# Side-chain substitutions in a minibinder against an antitoxin

The target was an antitoxin, or possibly one domain of it. Its site combined helical surfaces, carrying both acidic and hydrophobic residues, with a loop at the C-terminus.

Target sequence: MKVTTYSNARSNFRKIIDIVNEDCEPYTITTNTHNAVILSEQDYNSMIETLYLQSTPANAERLQKAIDESTDKNNLLQVEIDLDA

The starting design was a 93-residue minibinder with four helices.

Starting sequence: MVMFLNHQLRLIARDAAKMSDEDLKLGLAFIVNLSKKEMSPERRRRFSRMADEHVREAERRVEAAGGRSPRARARLRVYQAMQRSMRKEVAAQ

Predicted starting complex, target first:
């Protein structure tokens, strides 16, 4: 979790926007009273979708089963990835 | 599922310069395999369009760095590989 003060965030706001998008990680902005979190729009949408996919025990179990099957090397060896065209 | 896998893709691209080709292939294969199992044809088309956008953005970043950033080039390489894979999947459905 990245953290900065309000003053630094105000001075570097564009850079912080670039960082949360590039690093795929939230940035916490601290003040004397309340803290806020900046995250990329893509990460926000990902969090919302993941909560939806886990909204019932059945959905959560289906997602986990699909993940487990997709980490099996025998299944992955059937997928050809061309890194260099 | 689309946004979940998009996040996984962005994490691989972020770390690509520090990863071996074997690990890159395994990570991308995980994404492609899950897209086949858990996405409708429409969602695979959407994910393919997202990969196209990632390539365009990554190309701009390489150009902005004058072509001299290994991190930016490695990131672009990942997105191009995903783009090729998803275009192939979409064409086959």
């Amino acid at each position: 979790m990245k953290v900065t003060t309000y003053s630094n965030a105000r001075s570097n706001f564009r850079k912080i926007i670039d960082i949360v998008n590039e690093d795929c990680e939230p940035y916490t902005i601290t003040t004397n009273t309340h803290n806020a979190v900046i995250l990329s729009e893509q990460d926000y949408n990902s969090m919302i979708e993941t909560l939806y996919l886990q909204s019932t025990p059945a959905n959560a179990e289906r997602l986990q089963k699909a993940i487990d099957e997709s980490t099996d090397k025998n299944n992955l060896l059937q997928v050809e990835i061309d890194l260099d065209a | 599922m689309v946004m979940f896998l998009n996040h996984q893709l962005r994490l691989i691209a972020r770390d690509a310069a520090k990863m071996s080709d074997e690990d890159l292939k395994l990570g991308l294969a995980f994404i492609v395999n899950l897209s086949k199992k858990e996405m409708s044809p429409e969602r695979r088309r959407r994910f393919s369009r997202m990969a196209d956008e990632h390539v365009r953005e990554a190309e701009r970043r390489v150009e902005a760095a004058g072509g001299r950033s290994p991190r930016a080039r490695a990131r672009l390489r990942v997105y191009q590989a995903m783009q090729r894979s998803m275009r192939k999947e979409v064409a086959a459905q």

All structures and binding outcomes here were computed predictions, and none was measured in an experiment. Each step altered the best design so far, called the parent, and was compared with it. Substituted residues always belong to the binder, and the partners they touched belong to the target.

## Step 1

Met1 to Tyr and Met3 to Val changed the binder's N-terminus. Both methionines made backbone hydrogen bonds to target Glu49, and Met3, in helix 1, also lay against Asn45, Ser46 and Glu49.

The predicted effect was negative, so the parent stayed. The variant could not be placed reliably on the target. Valine's poor fit to helices may have contributed, but neither substitution was tested alone.

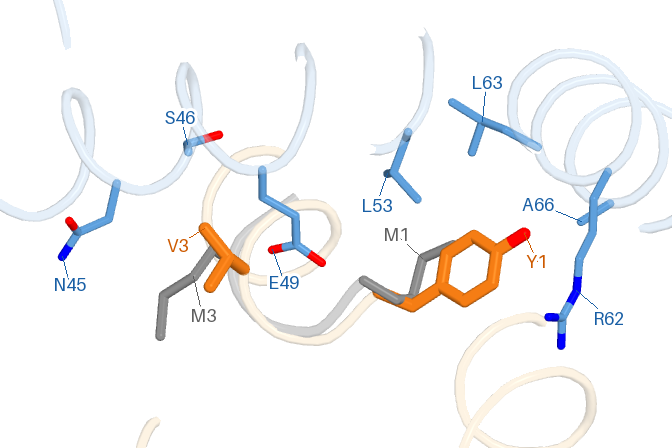
Met1 to Tyr and Met3 to Val near target Asn45, Ser46 and Glu49, with old side chains gray, new ones orange and target residues blue. Throughout, dashed lines are the polar contacts of just the one model drawn; the description keeps to bonds found in a majority of the models.

## Step 2

Met3 to Gln put a polar group beside target Asn45, Ser46 and Glu49. Lys37 to Arg, in helix 2, changed a residue that formed a salt bridge with Glu69.

The predicted effect was neutral, and the parent was kept. Gln3 still touched Asn45 and Glu49, and Arg37 preserved the bridge, although binder Arg84 lost a hydrogen bond to target Leu83. The new side chains apparently did much the same work as the old.

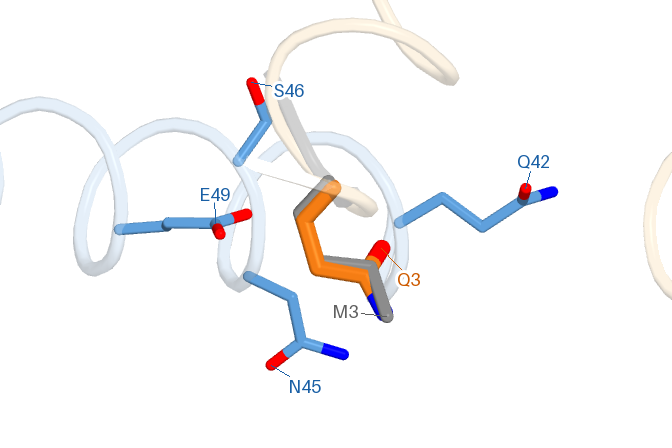
Met3 to Gln beside target Gln42, Asn45, Ser46 and Glu49.

## Step 3

Asn33 to Leu was paired with Lys37 to Arg in helix 2. Asn33 had hydrogen-bonded to target Ser70, and Lys37 had bridged to Glu69.

The pair had a strongly negative predicted effect and was dropped. No dependable bound arrangement emerged. Since Arg37 had been tolerated in step 2, suspicion fell on leucine, whose side chain cannot hydrogen-bond.

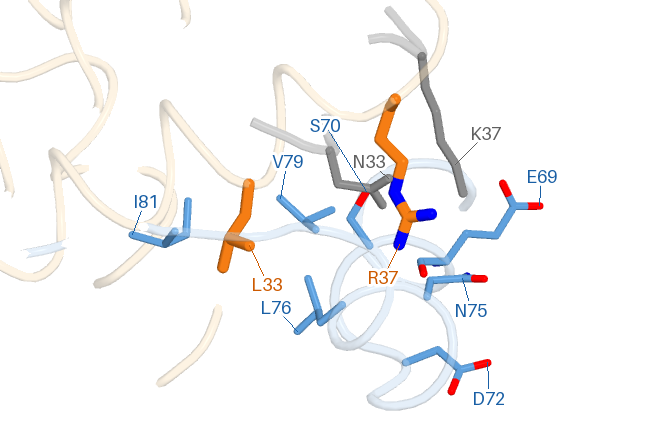
Asn33 to Leu and Lys37 to Arg, overlaid on the parent's pose near target Glu69 and Ser70.

## Step 4

Leu11 to Asn in helix 1 and Leu34 to Arg in helix 2 replaced side chains resting on target Cys24 and Ala66, respectively.

The predicted effect was strongly negative, leaving the parent in place. The variant's position on the target was uncertain. Burying polar or charged groups against these nonpolar partners was plausibly costly, though either substitution could have been responsible.

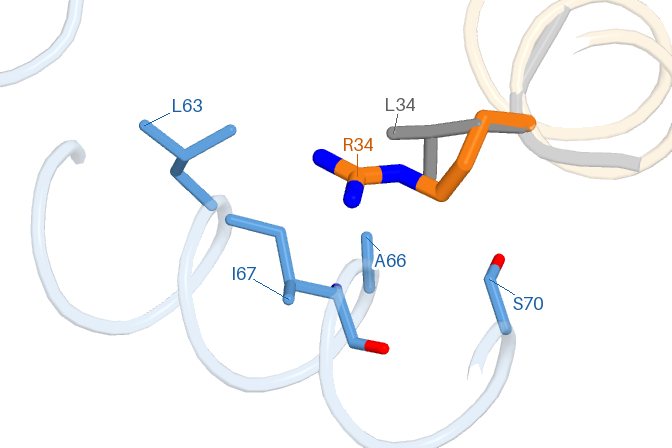
Leu34 to Arg, overlaid on the parent's pose near target Leu63, Ala66, Ile67 and Ser70.

## Step 5

His7 to Lys came with Leu34 to Met. In helix 1, His7 had hydrogen-bonded to target Asp43 and touched Ser46, while Leu34 had contacted Ala66.

The predicted effect was positive, and this variant became the parent. Lys7 formed a salt bridge with Asp43 and a hydrogen bond to the Cys24 backbone, while Met34 spread across Ala66, Ile67 and Ser70. Binder Phe4 gained target Leu53, although binder Leu11, Ala29 and Asn33 gave up some contacts. Charge pairing, methionine's flexible reach, or both may have outweighed those losses.

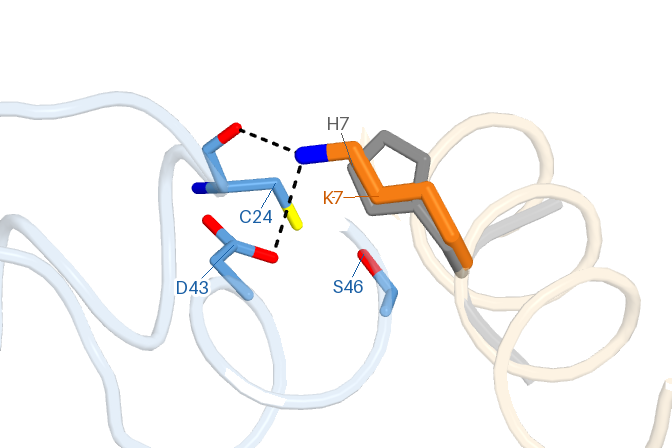
His7 to Lys beside target Cys24, Asp43 and Ser46.

## Step 6

Met3 to Tyr was combined with Asn33 to Leu. In this parent, Met3 touched target Gln42, Asn45, Ser46 and Glu49, and Asn33 lay against Ser70, hydrogen-bonding to its backbone.

A strongly negative predicted effect ruled the variant out. Its contacts could not be assigned with confidence. Leu33 had now appeared in two large setbacks, suggesting that this position preferred a polar side chain.

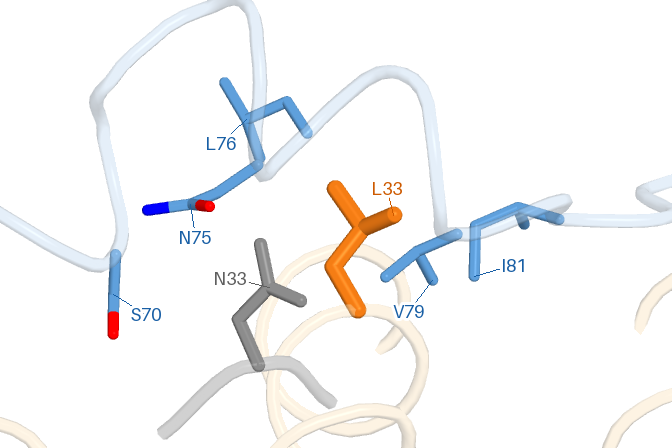
Asn33 to Leu, overlaid on the parent's pose near target Ser70, Leu76 and Val79.

## Step 7

Met3 to Tyr, at the same patch around target Glu49, was joined by Lys25 to Trp. Lys25, in helix 2, had lain along Ile81 and Leu83 in the target's C-terminal loop.

The predicted effect was strongly negative, and neither was kept. No trustworthy complex was obtained. A rigid indole may not have fitted where lysine's slender chain did, though this step alone could not clear Tyr3.

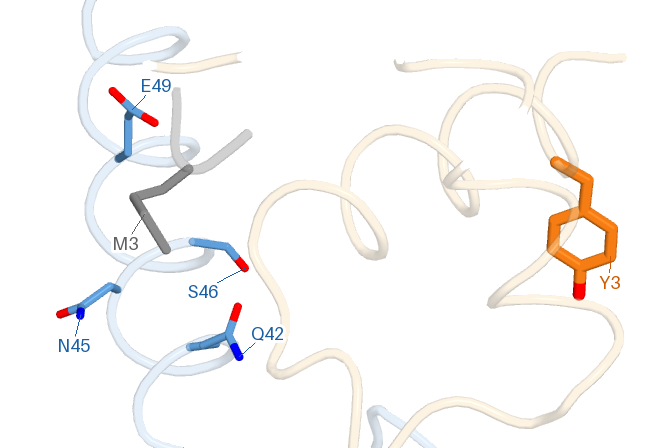
Met3 to Tyr, overlaid on the parent's pose near target Gln42, Asn45, Ser46 and Glu49.

## Step 8

Met3 to Tyr, again facing the target's Glu49 patch, was paired with Glu38 to Gln. Glu38, in helix 2, had touched Ala66.

This pair had a positive predicted effect and was carried forward. Tyr3 lay against Asn45, Ser46 and Glu49, and Gln38 still met Ala66, so the contacts did not explain the gain. Removing a negative charge near an acidic target may have helped. Tyrosine's acceptance here pointed to Leu33 and Trp25 as the likely problems in steps 6 and 7.

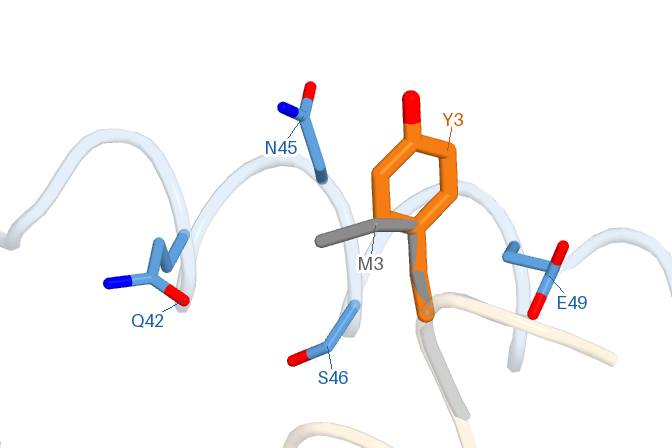
Met3 to Tyr beside target Gln42, Asn45, Ser46 and Glu49.

## Step 9

Lys7 to Leu replaced the partner of target Asp43 and Cys24. Leu26 to Val shortened a helix 2 residue that only grazed Leu76.

The parent stood, because the predicted effect was strongly negative. Leu7 touched Ser46 but made neither the salt bridge nor the hydrogen bond, while Val26 remained marginal. Losing lysine's polar interactions was the likelier cause.

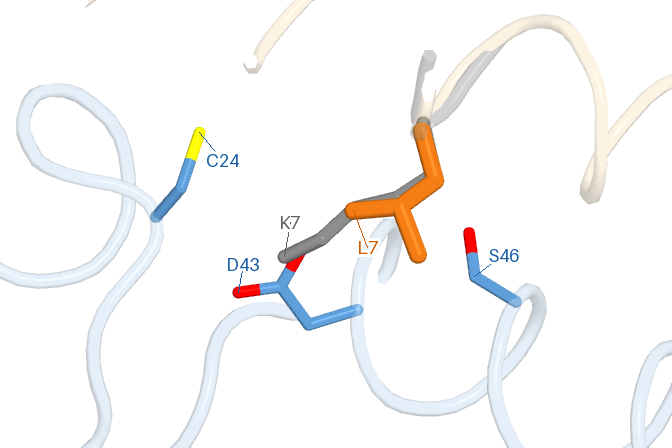
Lys7 to Leu beside target Cys24, Asp43 and Ser46.

## Step 10

Gln38 to Lys changed a contact with target Ala66. Arg77 to Asn, in helix 4, changed a residue that rested on Leu83 and bridged to Asp84.

The predicted effect was negative, and the pair was discarded. Lys38 still touched Ala66, and Asn77 hydrogen-bonded to the Leu83 backbone. Arginine's packing and salt bridge were gone, and a new bridge from binder Arg84 to target Asp82 apparently did not compensate.

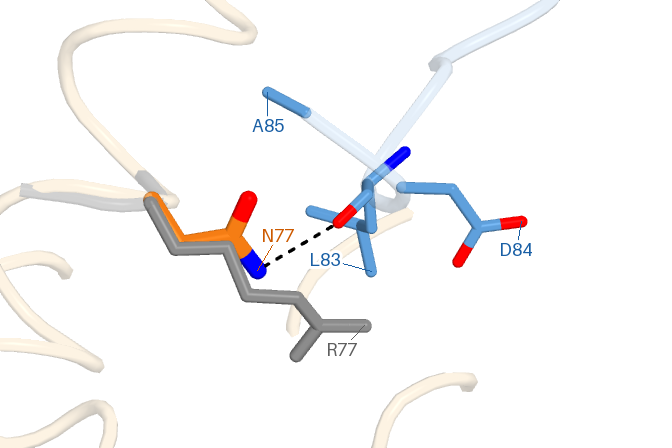
Arg77 to Asn beside target Leu83, Asp84 and Ala85.

## Step 11

Tyr3 to Gln and Gln8 to Asn both fell in helix 1. Tyr3 had covered target Asn45, Ser46 and Glu49, whereas Gln8 had no consistent partner.

With an essentially neutral predicted effect, the parent was retained. Gln3 touched Asn45 and Glu49 and made backbone hydrogen bonds to Ser46 and Glu49, while Asn8 stayed unengaged. An aromatic ring therefore seemed dispensable at position 3.

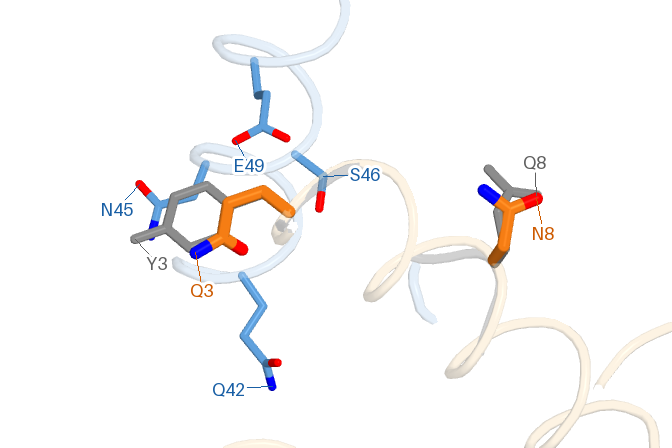
Tyr3 to Gln and Gln8 to Asn, with target Asn45, Ser46 and Glu49.

## Step 12

Arg10 to Ser and Arg14 to Lys lay farther along helix 1. Arg10 had bridged to target Asp43, touched Cys24 and Gln42, and hydrogen-bonded to the Asn21 backbone. Arg14 had lain against Asp23 and bonded to its backbone.

Their predicted effect was negative, so both arginines stayed. Lys14 reproduced the Asp23 contacts, but Ser10 merely brushed Cys24. Serine was probably too short to replace arginine's network.

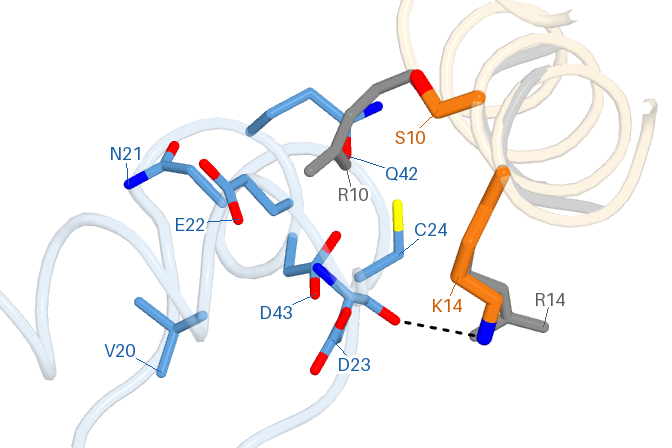
Arg10 to Ser and Arg14 to Lys near target Asn21, Asp23, Cys24, Gln42 and Asp43.

## Step 13

Gln8 to Arg in helix 1 accompanied Arg68 to Gly in a binder loop. Neither original residue had a persistent contact with the target.

The predicted effect was positive, making this the new parent. Neither new residue engaged the target steadily, although binder Phe4 gained contact with target Ile67. The cause was unclear, and may have been an indirect adjustment of the binder's shape.

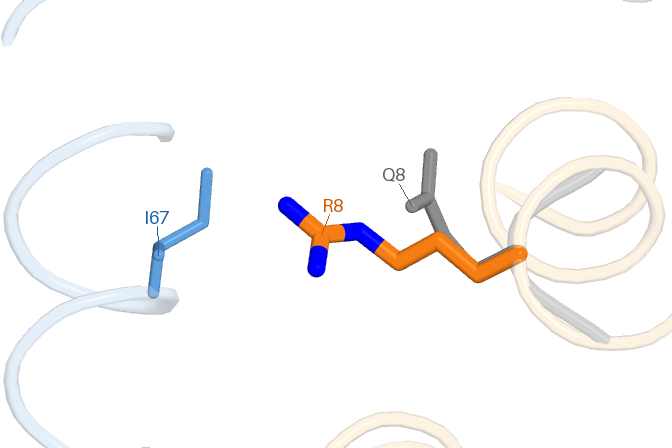
Gln8 to Arg, shown with target Ile67.

## Step 14

Phe4 to Tyr in helix 1 came with His54 to Thr in helix 3. Phe4 had nestled among target Thr50, Leu53, Leu63 and Ile67, while His54 had scarcely reached Gln42.

The predicted effect proved strongly negative, and the variant was rejected. Its placement was unreliable. An added hydroxyl in a largely hydrophobic pocket was a plausible cause, although threonine could also have disturbed helix 3.

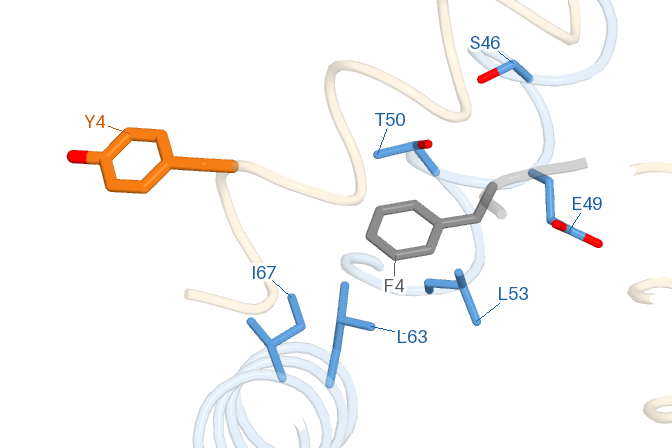
Phe4 to Tyr, overlaid on the parent's pose among target Thr50, Leu53, Leu63 and Ile67.

## Step 15

Asp21 to Asn and Leu28 to Lys altered helix 2. Asp21 had touched target Leu83, close to the similarly charged Asp84, and Leu28 had rested on Ile81.

Neither was adopted, as the predicted effect was strongly negative. The bound geometry remained unresolved. Placing a charge against Ile81 may have cost more than any relief of repulsion at Asp84 returned.

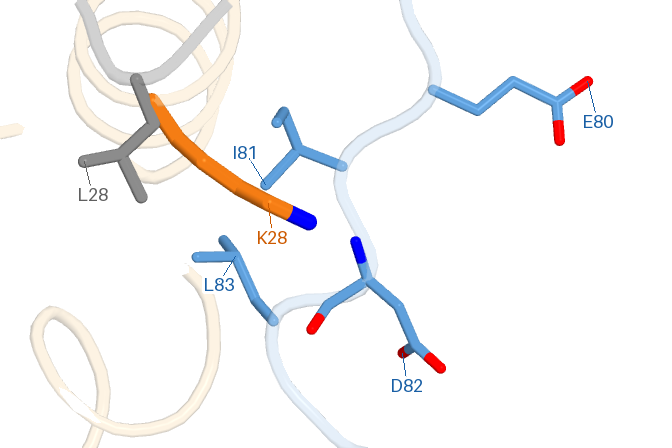
Leu28 to Lys, overlaid on the parent's pose near target Ile81 and Leu83.

## Step 16

Tyr3 to Met and Lys7 to His restored two starting residues. Tyr3 had contacted target Asn45, Ser46 and Glu49, and Lys7 had engaged Asp43 and Cys24.

This reversal had a strongly negative predicted effect and was set aside. Met3 kept Asn45 and Glu49, while His7 hydrogen-bonded to Asp43 without the salt bridge or the Cys24 bond. Binder Asn33 also shifted, losing target Val79. Together with step 9, this suggested that lysine mattered at position 7.

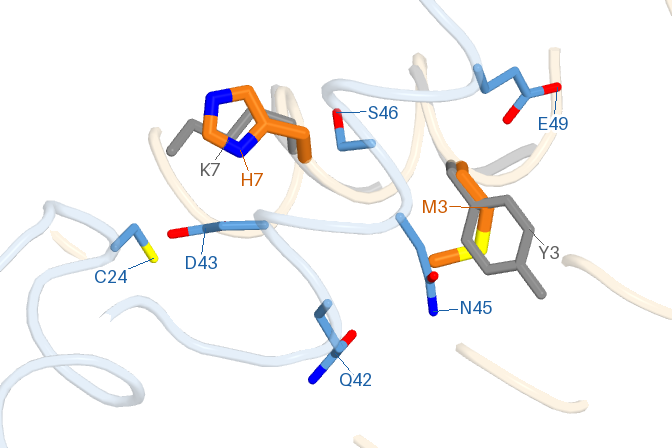
Tyr3 to Met and Lys7 to His near target Cys24, Asp43, Ser46 and Glu49.

## Step 17

Phe30 to Gly and Met34 to Ser shrank neighbors on one face of helix 2. Both had contacted target Ile67 and Ser70, and Met34 also reached Ala66.

The predicted effect was negative, and the parent remained. Both small residues only skimmed the target. Binder Phe4 lost target Leu53 and binder Asn33 lost target Ser70, while binder Met1 settled against target Arg62, Leu63 and Ala66. Lost hydrophobic packing was the likely cause, perhaps compounded by glycine loosening the helix.

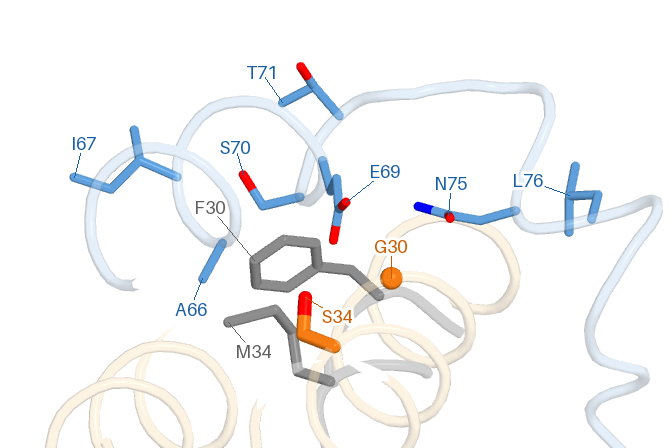
Phe30 to Gly and Met34 to Ser near target Ala66, Ile67, Glu69, Ser70 and Asn75.

## Step 18

Lys7 to Asn was combined with Lys25 to Trp. Lys7 had engaged target Asp43 and Cys24, and Lys25 had lain across Ile81 and Leu83.

The predicted effect was strongly negative, so both lysines were retained. No credible arrangement was found. Either substitution could have done the damage, since asparagine cannot form a salt bridge and Trp25 was already suspect from step 7.

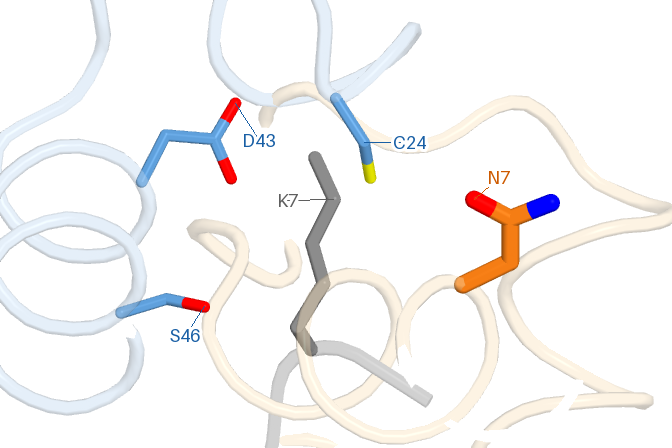
Lys7 to Asn, overlaid on the parent's pose near target Cys24, Asp43 and Ser46.

## Step 19

Lys25 to Tyr changed the contact with target Ile81 and Leu83. Lys37 to Gln changed a residue that, in this parent, only lightly touched Asn75.

The variant was dropped for a strongly negative predicted effect. Its interface was too uncertain to read. As with tryptophan, an aromatic ring may have fitted poorly at position 25, though a contribution from Gln37 could not be excluded.

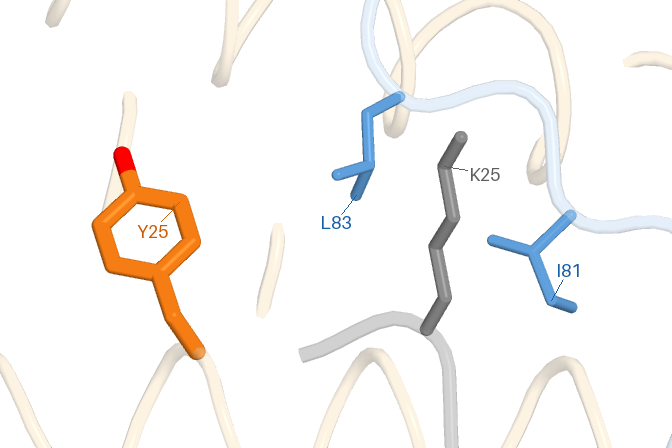
Lys25 to Tyr, overlaid on the parent's pose near target Ile81 and Leu83.

## The resulting design

The best design came from step 13, and its predicted effect relative to the start was strongly positive, with a confidently modelled interface. It carried His7 to Lys and Leu34 to Met from step 5, Met3 to Tyr and Glu38 to Gln from step 8, and Gln8 to Arg and Arg68 to Gly from step 13.

Final sequence: MVYFLNKRLRLIARDAAKMSDEDLKLGLAFIVNMSKKQMSPERRRRFSRMADEHVREAERRVEAAGGGSPRARARLRVYQAMQRSMRKEVAAQ

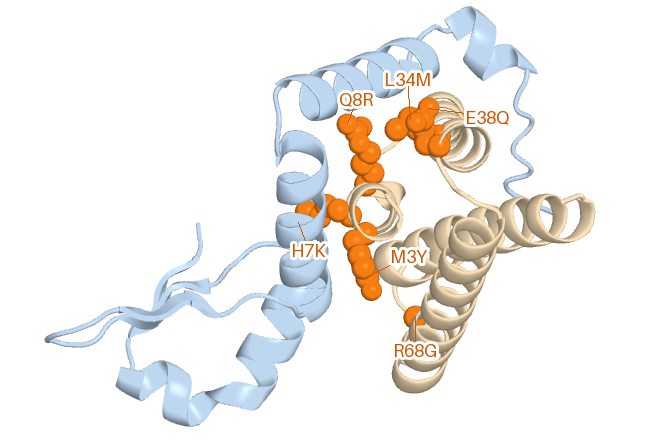
The whole final complex, with the target pale blue, the binder pale orange and side chains that differ from the start as orange spheres.

## What this target wants from a binder

The predictions favored long, positively charged side chains facing the target's acidic residues. Binder Lys7 and Arg10 converged on target Asp43, and binder Arg77 paired with target Asp84. Support was strongest for Lys7, although substitutions always came in pairs, so individual roles remained inferences.

They also favored hydrophobic cover for the target surface formed by Leu53, Leu63, Ala66 and Ile67, supplied by binder Phe4, Phe30 and Met34, with a polar binder Asn33 beside target Ser70. Against the target's C-terminal Ile81 and Leu83, the preferred binder side chains were Leu28 and the flexible Lys25. Binder position 3 was more permissive, accommodating Met, Gln or Tyr while its backbone bonded to target Glu49.

The predictions argued against removing the positive charges at binder positions 7, 10 and 77, or shrinking positions 30 and 34 together. They likewise disfavored variants with a charge at 28 or 34, an added hydroxyl at 4, an aromatic ring at 25, or leucine at 33.